Engineer: The surface this nanobody covers is mostly beta strand, on a bacterial NADH-dependent dehydrogenase.

The target sequence: MPVQDVVWDTIAANSSSDWFIHGYSDTEAVVFSIVVFPGTGEGVPYPEAHATLTQGESFQHVDGTQAYKIYIQNNAPFNSCDVHVLAIVESL

The starting nanobody: QVQLVESGGGLVQPGGSLRLSCAASGFTSGSFARHSLGWFRQAPGQGLEAVAAIGGFDGDIYYADSVKGRFTISRDNSKNTLYLQMNSLRAEDTAVYYCAATGSRFFRSPDDYRYWGQGTLVTVSS

Predicted starting complex, target first:
């Protein structure tokens, strides 16, 4: 299964971020996942690596182009997180 | 808090050269190298135009047709710096030039970019 790196983001404590991910055809199935790393140097003694990915929106153009809206919530209450978003892409 | 600061703008005669620099700060350790970077410009009364960009994921390079062969984009990840070498400058290159960065693999449109510099003015005039 092909895996594509699509986003790197840094999200402040207890905050969210969003991205449009685009460039896929209507013949591709796309699933997103995240890898989360804790922020450092913030004076927090046990920084958390904890985030939630939500895919909020998909849309199609009449020409078959696909775009996706994703949301990422950093659930760590006192530290930032670095987030790496991956797309798993499979031709239909 | 990511900051991007452009420098190297100024007044230059047609046919001349300038080198723009963009110093980045506030990226977490090692993350600058993973970001896609771009130069954008805006002439008075005009919209924002992509000039050149480097993908952070695959290192792919984009140039607008109007600058191909004249401008060269490069980056130095050890110095957190982006460059634009502008040769054979023309009056139509007169604009404010902006450095931009994004964590996205997609890097050819201004809408792909999250972090923006304040801009540096380039004037090409006799």
């Amino acid at each position: 299964m092909p895996v594509q790196d699509v986003v790197w983001d840094t999200i402040a404590a207890n905050s969210s971020s969003d991205w449009f991910i685009h460039g896929y055809s209507d013949t591709e199935a796309v699933v997103f996942s995240i890898v989360v790393f804790p922020g450092t140097g913030e004076g927090v003694p046990y920084p958390e690596a904890h985030a939630t990915l939500t895919q909020g929106e998909s849309f199609q153009h009449v020409d078959g182009t696909q775009a996706y809206k994703i949301y990422i919530q950093n659930n760590a209450p006192f530290n930032s997180c670095d987030v790496h978003v991956l797309a798993i892409v499979e031709s239909l | 808090q990511v900051q991007l600061v452009e420098s190297g703008g100024g007044l230059v005669q047609p046919g001349g050269s300038l080198r723009l620099s963009c110093a980045a700060s506030g990226f977490t350790s090692g993350s600058f190298a993973r970001h896609s970077l771009g130069w954008f410009r805006q002439a008075p009364g005009q919209g924002l135009e992509a000039v050149a960009a480097i993908g952070g994921f695959d290192g792919d390079i984009y140039y607008a047709d109007s600058v191909k062969g004249r401008f060269t984009i490069s980056r130095d990840n050890s110095k957190n710096t982006l460059y634009l070498q502008m040769n054979s400058l023309r009056a139509e290159d007169t604009a404010v030039y902006y450095c931009a960065a994004t964590g996205s693999r997609f890097f050819r449109s201004p809408d792909d970019y999250r972090y923006w510099g304040q801009g540096t003015l380039v004037t090409v005039s006799s």

Analyst: All structures and binding outcomes here are computed, and none is measured. Numbering is sequential along each chain, with no antibody scheme. Replacements are always in the binder, and each round is compared with the template, the best design so far.

Engineer: Does methionine in place of Ser31, a CDR1 residue without lasting target contact, affect binding?

Analyst: It seems to: predicted binding improves. Met31 lies against target Trp8, Asp9 and Asp82, probably covering surface that serine cannot reach. This becomes the template.

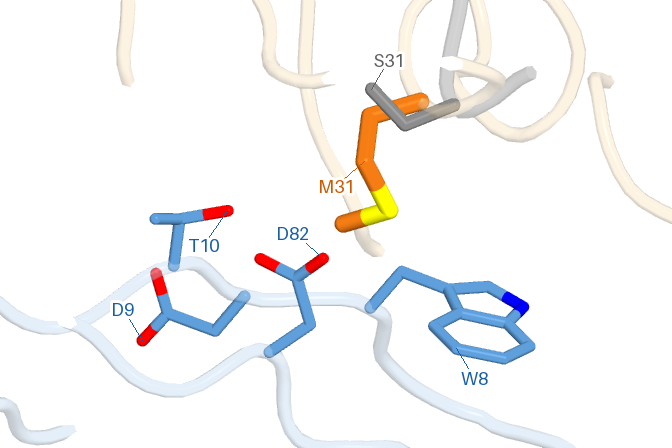
Methionine (orange) in place of Ser31 (gray), with target Trp8, Asp9 and Asp82 in blue. In every panel, a dashed line is a polar contact in that particular model; some don't hold up in repeat predictions, and the text doesn't count them.

Engineer: In CDR3, characterise tyrosine in place of Gly103, lysine in place of Ser104 and glutamate in place of Arg114. Gly103 pairs backbones with target Trp8. The other two touch target Trp19, and Arg114 also bonds to Asp9, Ser17 and Asp18.

Analyst: Greatly impaired binding is predicted, with no reliable placement. Tyrosine may crowd the backbone pairing and glutamate may repel target Asp9, but their effects are entangled.

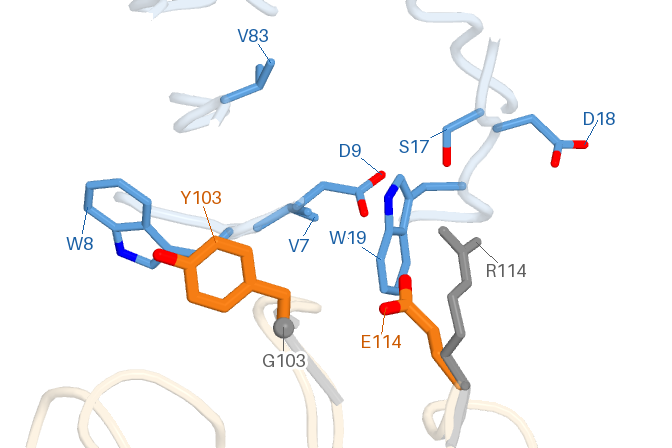
Tyrosine in place of Gly103 and glutamate in place of Arg114, overlaid on the earlier pose near target Trp8, Asp9 and Trp19.

Engineer: Explain briefly what tyrosine in place of Met31 does, given methionine's contacts with target Trp8, Asp9 and Asp82.

Analyst: It erodes predicted binding. Tyrosine keeps Trp8 and Asp82 but misses Asp9. A rigid ring may fit less well than a flexible chain.

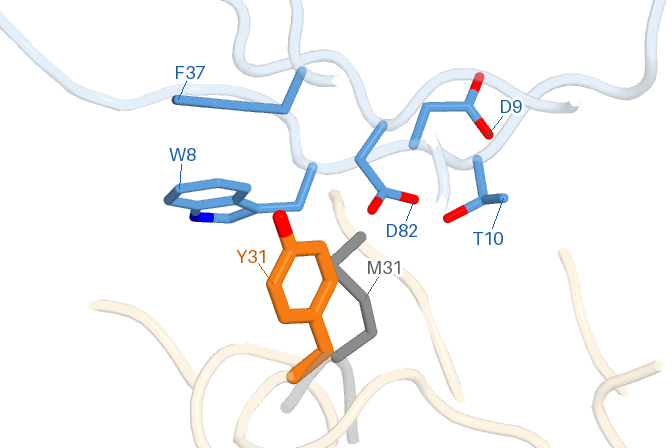
Tyrosine in place of Met31, near target Trp8, Asp9 and Asp82.

Engineer: Does serine in place of Thr28, which hydrogen-bonds from CDR1 to target Asp82, reduce affinity?

Analyst: No, computed affinity seems steady. Serine keeps that bond, suggesting threonine's methyl adds little. The template retains threonine.

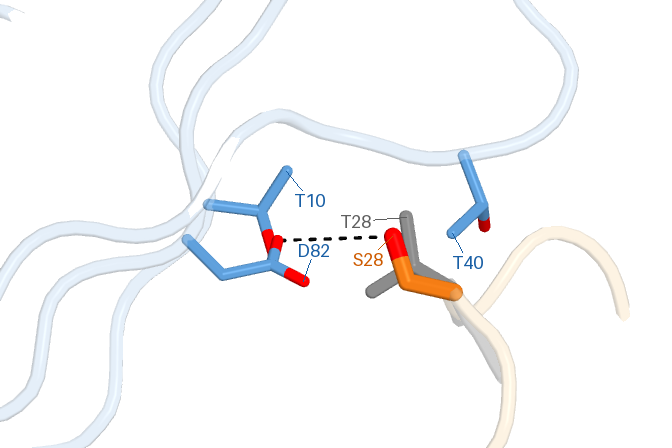
Serine in place of Thr28, near target Asp82.

Engineer: With leucine in place of Thr102, which grazes target Trp19, does the nanobody bind less or more avidly?

Analyst: Far less avidly, by prediction, and its placement is uncertain. That faint contact doesn't explain it; perhaps leucine distorts CDR3.

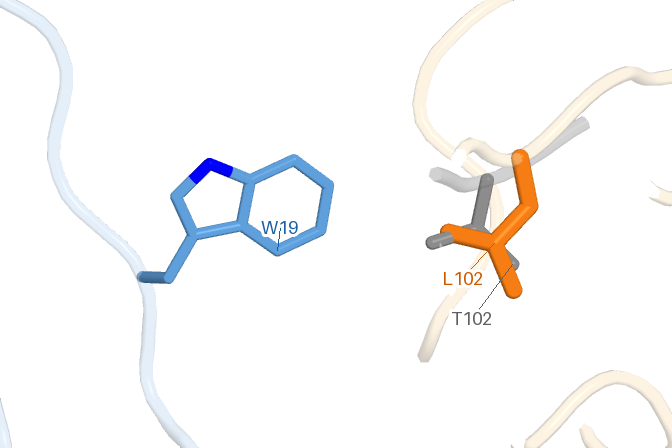
Leucine in place of Thr102, near target Trp19.

Engineer: Sort this as stronger, weaker or unchanged: alanine in place of Thr28, valine in place of Ser104 and leucine in place of Arg105. The first two positions meet target Asp82 and Trp19, respectively. Arg105 touches target Gln4, salt-bridges Asp5 and pairs backbones with Val6.

Analyst: A much weaker predicted binder, with no dependable pose. Losing polar groups beside two aspartates may hurt, though no replacement is isolated.

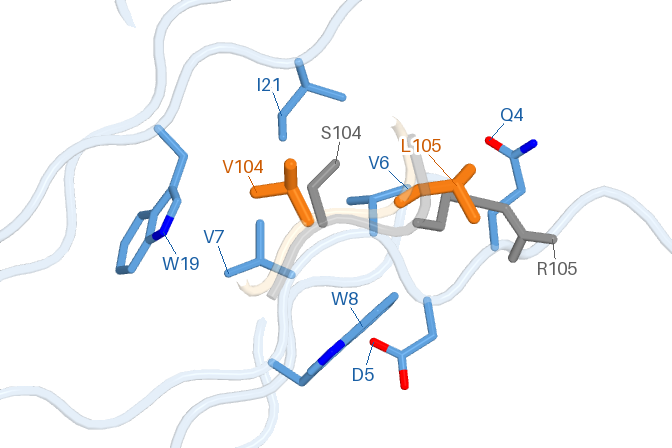
Leucine in place of Arg105 and valine in place of Ser104, near target Asp5, Val6 and Trp19.

Engineer: Take methionine in place of Arg34, tyrosine in place of Ser104 and threonine in place of Phe106. On the target, Arg34 touches Trp8, Ser104 touches Trp19, and Phe106 covers Val6, Ile21 and His22. Is binding affected?

Analyst: It seems so: modelled binding weakens. Met34 keeps Trp8, Tyr104 spreads across more target, and Arg105 gains hydrogen bonds. But Thr106 loses its hold, and binder Met31 and Phe57 shed contacts, possibly outweighing those gains.

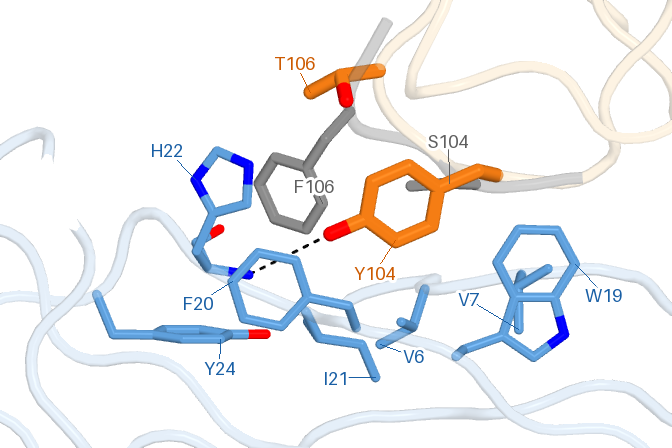
Tyrosine in place of Ser104 and threonine in place of Phe106, near target Trp19, Ile21 and His22.

Engineer: Characterise isoleucine in place of Arg105, target Asp5's partner, with glutamate in place of Asp111, which brushes target His61 and Val62.

Analyst: Impaired binding is expected. Ile105 holds only target Val6, Glu111 has no stable partner, and binder Asp112 loses its bond to target His22. The missing salt bridge may contribute.

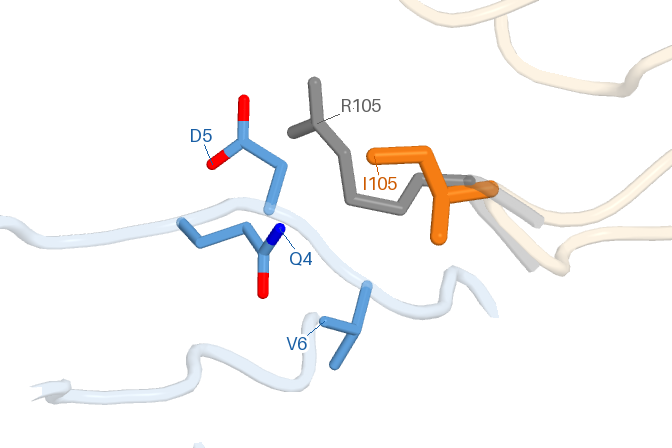
Isoleucine in place of Arg105, near target Gln4, Asp5 and Val6.

Engineer: How does binding change with arginine in place of Thr28 and isoleucine in place of Arg105, whose partners include target Asp82 and Asp5, respectively?

Analyst: The pair sharply erodes predicted binding. Arg28 salt-bridges Asp82, but Ile105 merely rests against Asp5, and binder Met31 and Phe106 each lose some contact. The new bridge apparently cannot offset the losses.

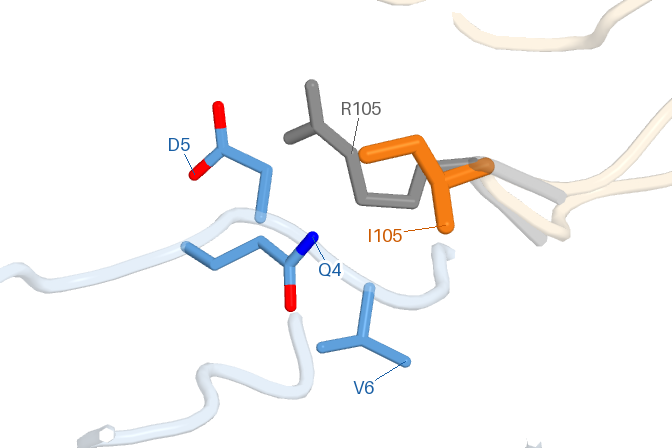
Isoleucine in place of Arg105, beside target Gln4, Asp5 and Val6.

Engineer: Does lysine in place of Arg114 reduce affinity? The arginine salt-bridges target Asp9 and contacts Ser17, Asp18 and Trp19.

Analyst: No, predicted affinity seems steady. Lysine keeps the bond to Asp18's backbone and the Trp19 contact, so the others look dispensable. The template stays.

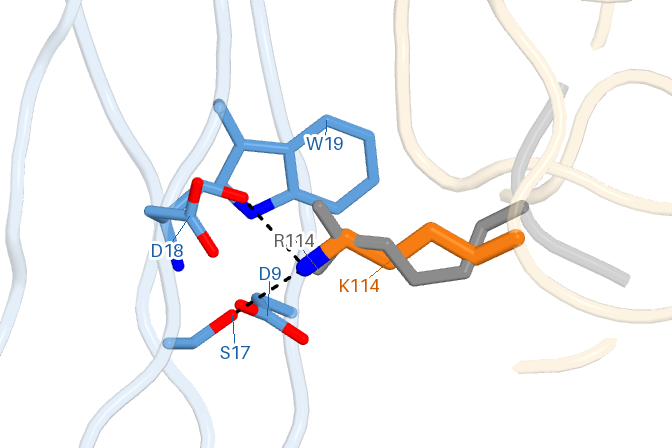
Lysine in place of Arg114, near target Asp9, Asp18 and Trp19.

Engineer: Is binding less or more avid with histidine in place of Arg105, which runs along target Gln4 to Val6?

Analyst: Less avid, as modelled. Histidine preserves the backbone pairing with Val6 but loses the bonds to Asp5, probably because it is shorter and mostly uncharged.

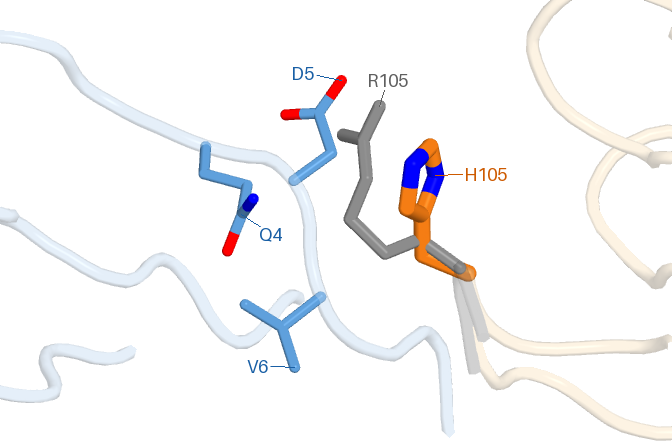
Histidine in place of Arg105, near target Asp5 and Val6.

Engineer: Which bin fits threonine in place of Met31 with arginine in place of Phe106: stronger, weaker or unchanged? Met31 covers target Trp8, Asp9 and Asp82; Phe106 covers Val6, Ile21 and His22.

Analyst: Much weaker, by prediction. Thr31 makes no lasting contact, while Arg106 holds only His22, bonding to its backbone. Lost packing at either site could matter.

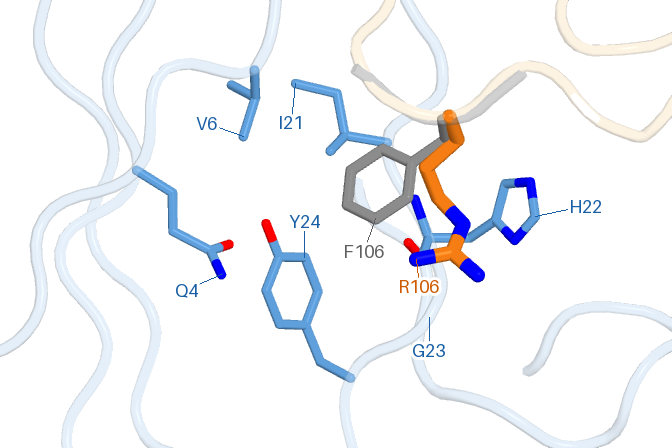
Arginine in place of Phe106, near target Val6, Ile21 and His22.

Engineer: Tell me whether tryptophan in place of Gly103, the backbone partner of target Trp8, affects binding.

Analyst: It seems to: predicted binding weakens greatly, and no trustworthy pose emerges. Together with the earlier tyrosine, this suggests there is no room for a ring.

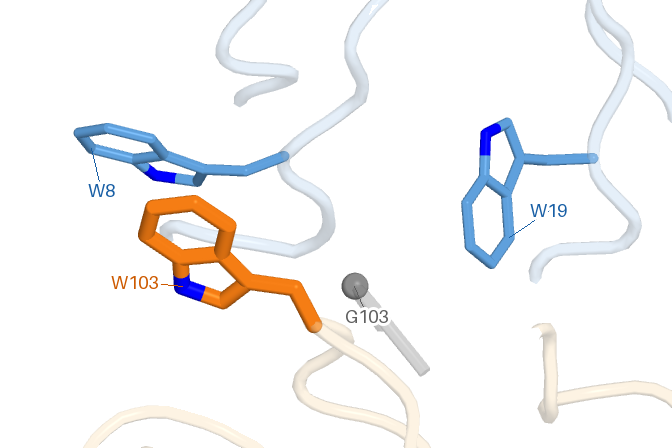
Tryptophan in place of Gly103, near target Trp8 and Trp19.

Engineer: Characterise arginine in place of Thr28, tyrosine in place of Ser109 and glutamate in place of Asp111. Thr28 bonds to target Asp82, Ser109 lacks a regular partner, and Asp111 skims target His61 and Val62.

Analyst: Improved binding is predicted, and all three enter the template. Arg28 salt-bridges target Glu42 and Asp82 and bonds to Ser80. Tyr109 lies against target His22, His61 and Asp63, and Glu111 hydrogen-bonds to His61, though Met31 loses target Asp9. Longer side chains plausibly reach new partners, but none earns sole credit.

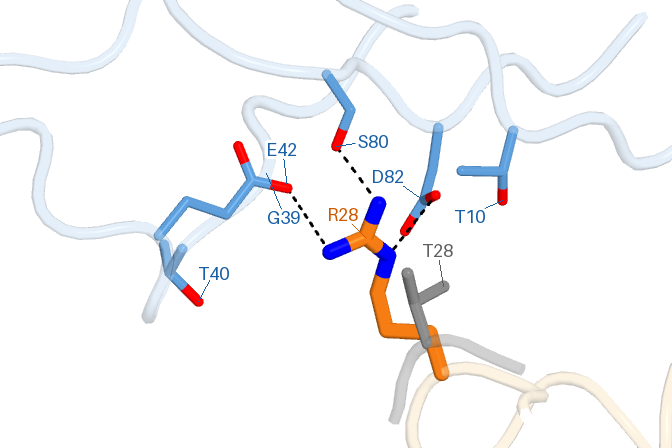
Arginine in place of Thr28, near target Glu42, Ser80 and Asp82.

Engineer: Explain what isoleucine in place of Arg105 does alone, with the arginine still bridging to target Asp5.

Analyst: It severely erodes computed binding. Isoleucine keeps the packing and backbone pairing, but the bonds to Asp5 disappear, as does Arg28's bridge to target Glu42. Packing alone seems insufficient here.

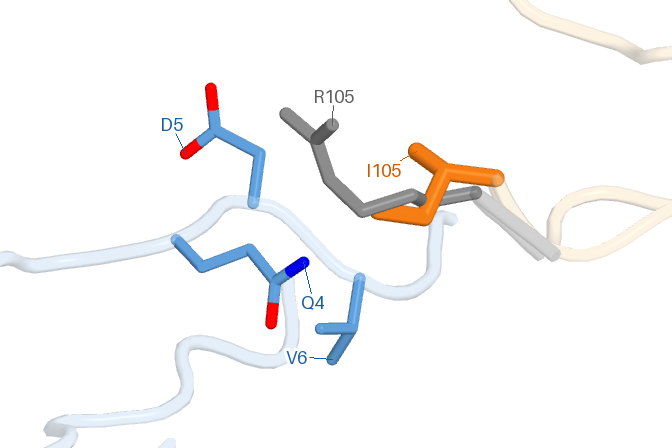
Isoleucine in place of Arg105, with target Gln4, Asp5 and Val6.

Engineer: Does affinity fall with asparagine in place of Phe106 and lysine in place of Arg114? Phe106 now touches target Val6, Ile21, His22 and Tyr24; Arg114 meets Asp9 and Ser17 through Trp19.

Analyst: No, predicted affinity seems to increase, and both are kept. Asn106 bonds to His22's backbone, and Lys114 holds Asp18 and Trp19. Lysine's earlier neutrality hints at asparagine, but that is on another template. The contacts don't explain the gain: Arg106 makes the same bond, and here Arg28 loses target Glu42 and Ser80.

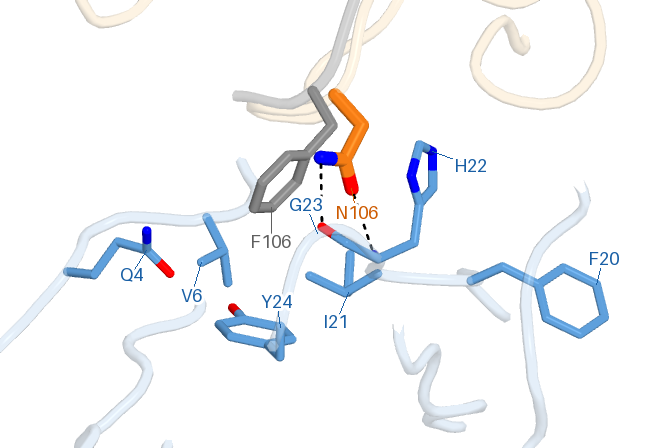
Asparagine in place of Phe106, near target Ile21, His22 and Tyr24.

Engineer: Which design is best overall?

Analyst: This template, carrying Arg28, Met31, Asn106, Tyr109, Glu111 and Lys114. It is predicted to bind far better than the start, with a confidently modelled interface.

Its sequence: QVQLVESGGGLVQPGGSLRLSCAASGFRSGMFARHSLGWFRQAPGQGLEAVAAIGGFDGDIYYADSVKGRFTISRDNSKNTLYLQMNSLRAEDTAVYYCAATGSRNFRYPEDYKYWGQGTLVTVSS

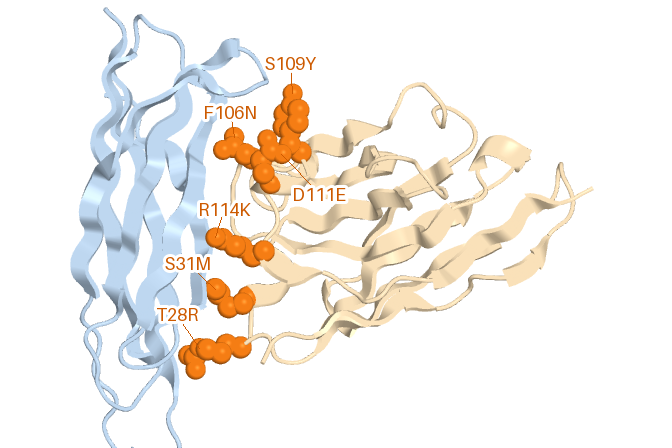
The final complex, with the target pale blue, the binder pale orange and replaced side chains as orange spheres.

Engineer: What does this target want from a binder?

Analyst: The predictions favor a CDR3 that pairs backbones with target Val6 and Trp8, using a tiny Gly103 and a long, positive Arg105 beside target Asp5. Flexible Met31 joins binder Arg34 and Phe57 around target Trp8, while Ser104 and either lysine or arginine at 114 cover target Trp19.

Favored in combination are positive Arg28 by target Asp82, aromatic Tyr109 and acidic Glu111 by target His61, and polar Asn106 by target His22, which binder Asp112 also holds. The predictions argue against leucine at binder position 102, bulky rings at 103, tyrosine at 31 and giving up the arginine at 105.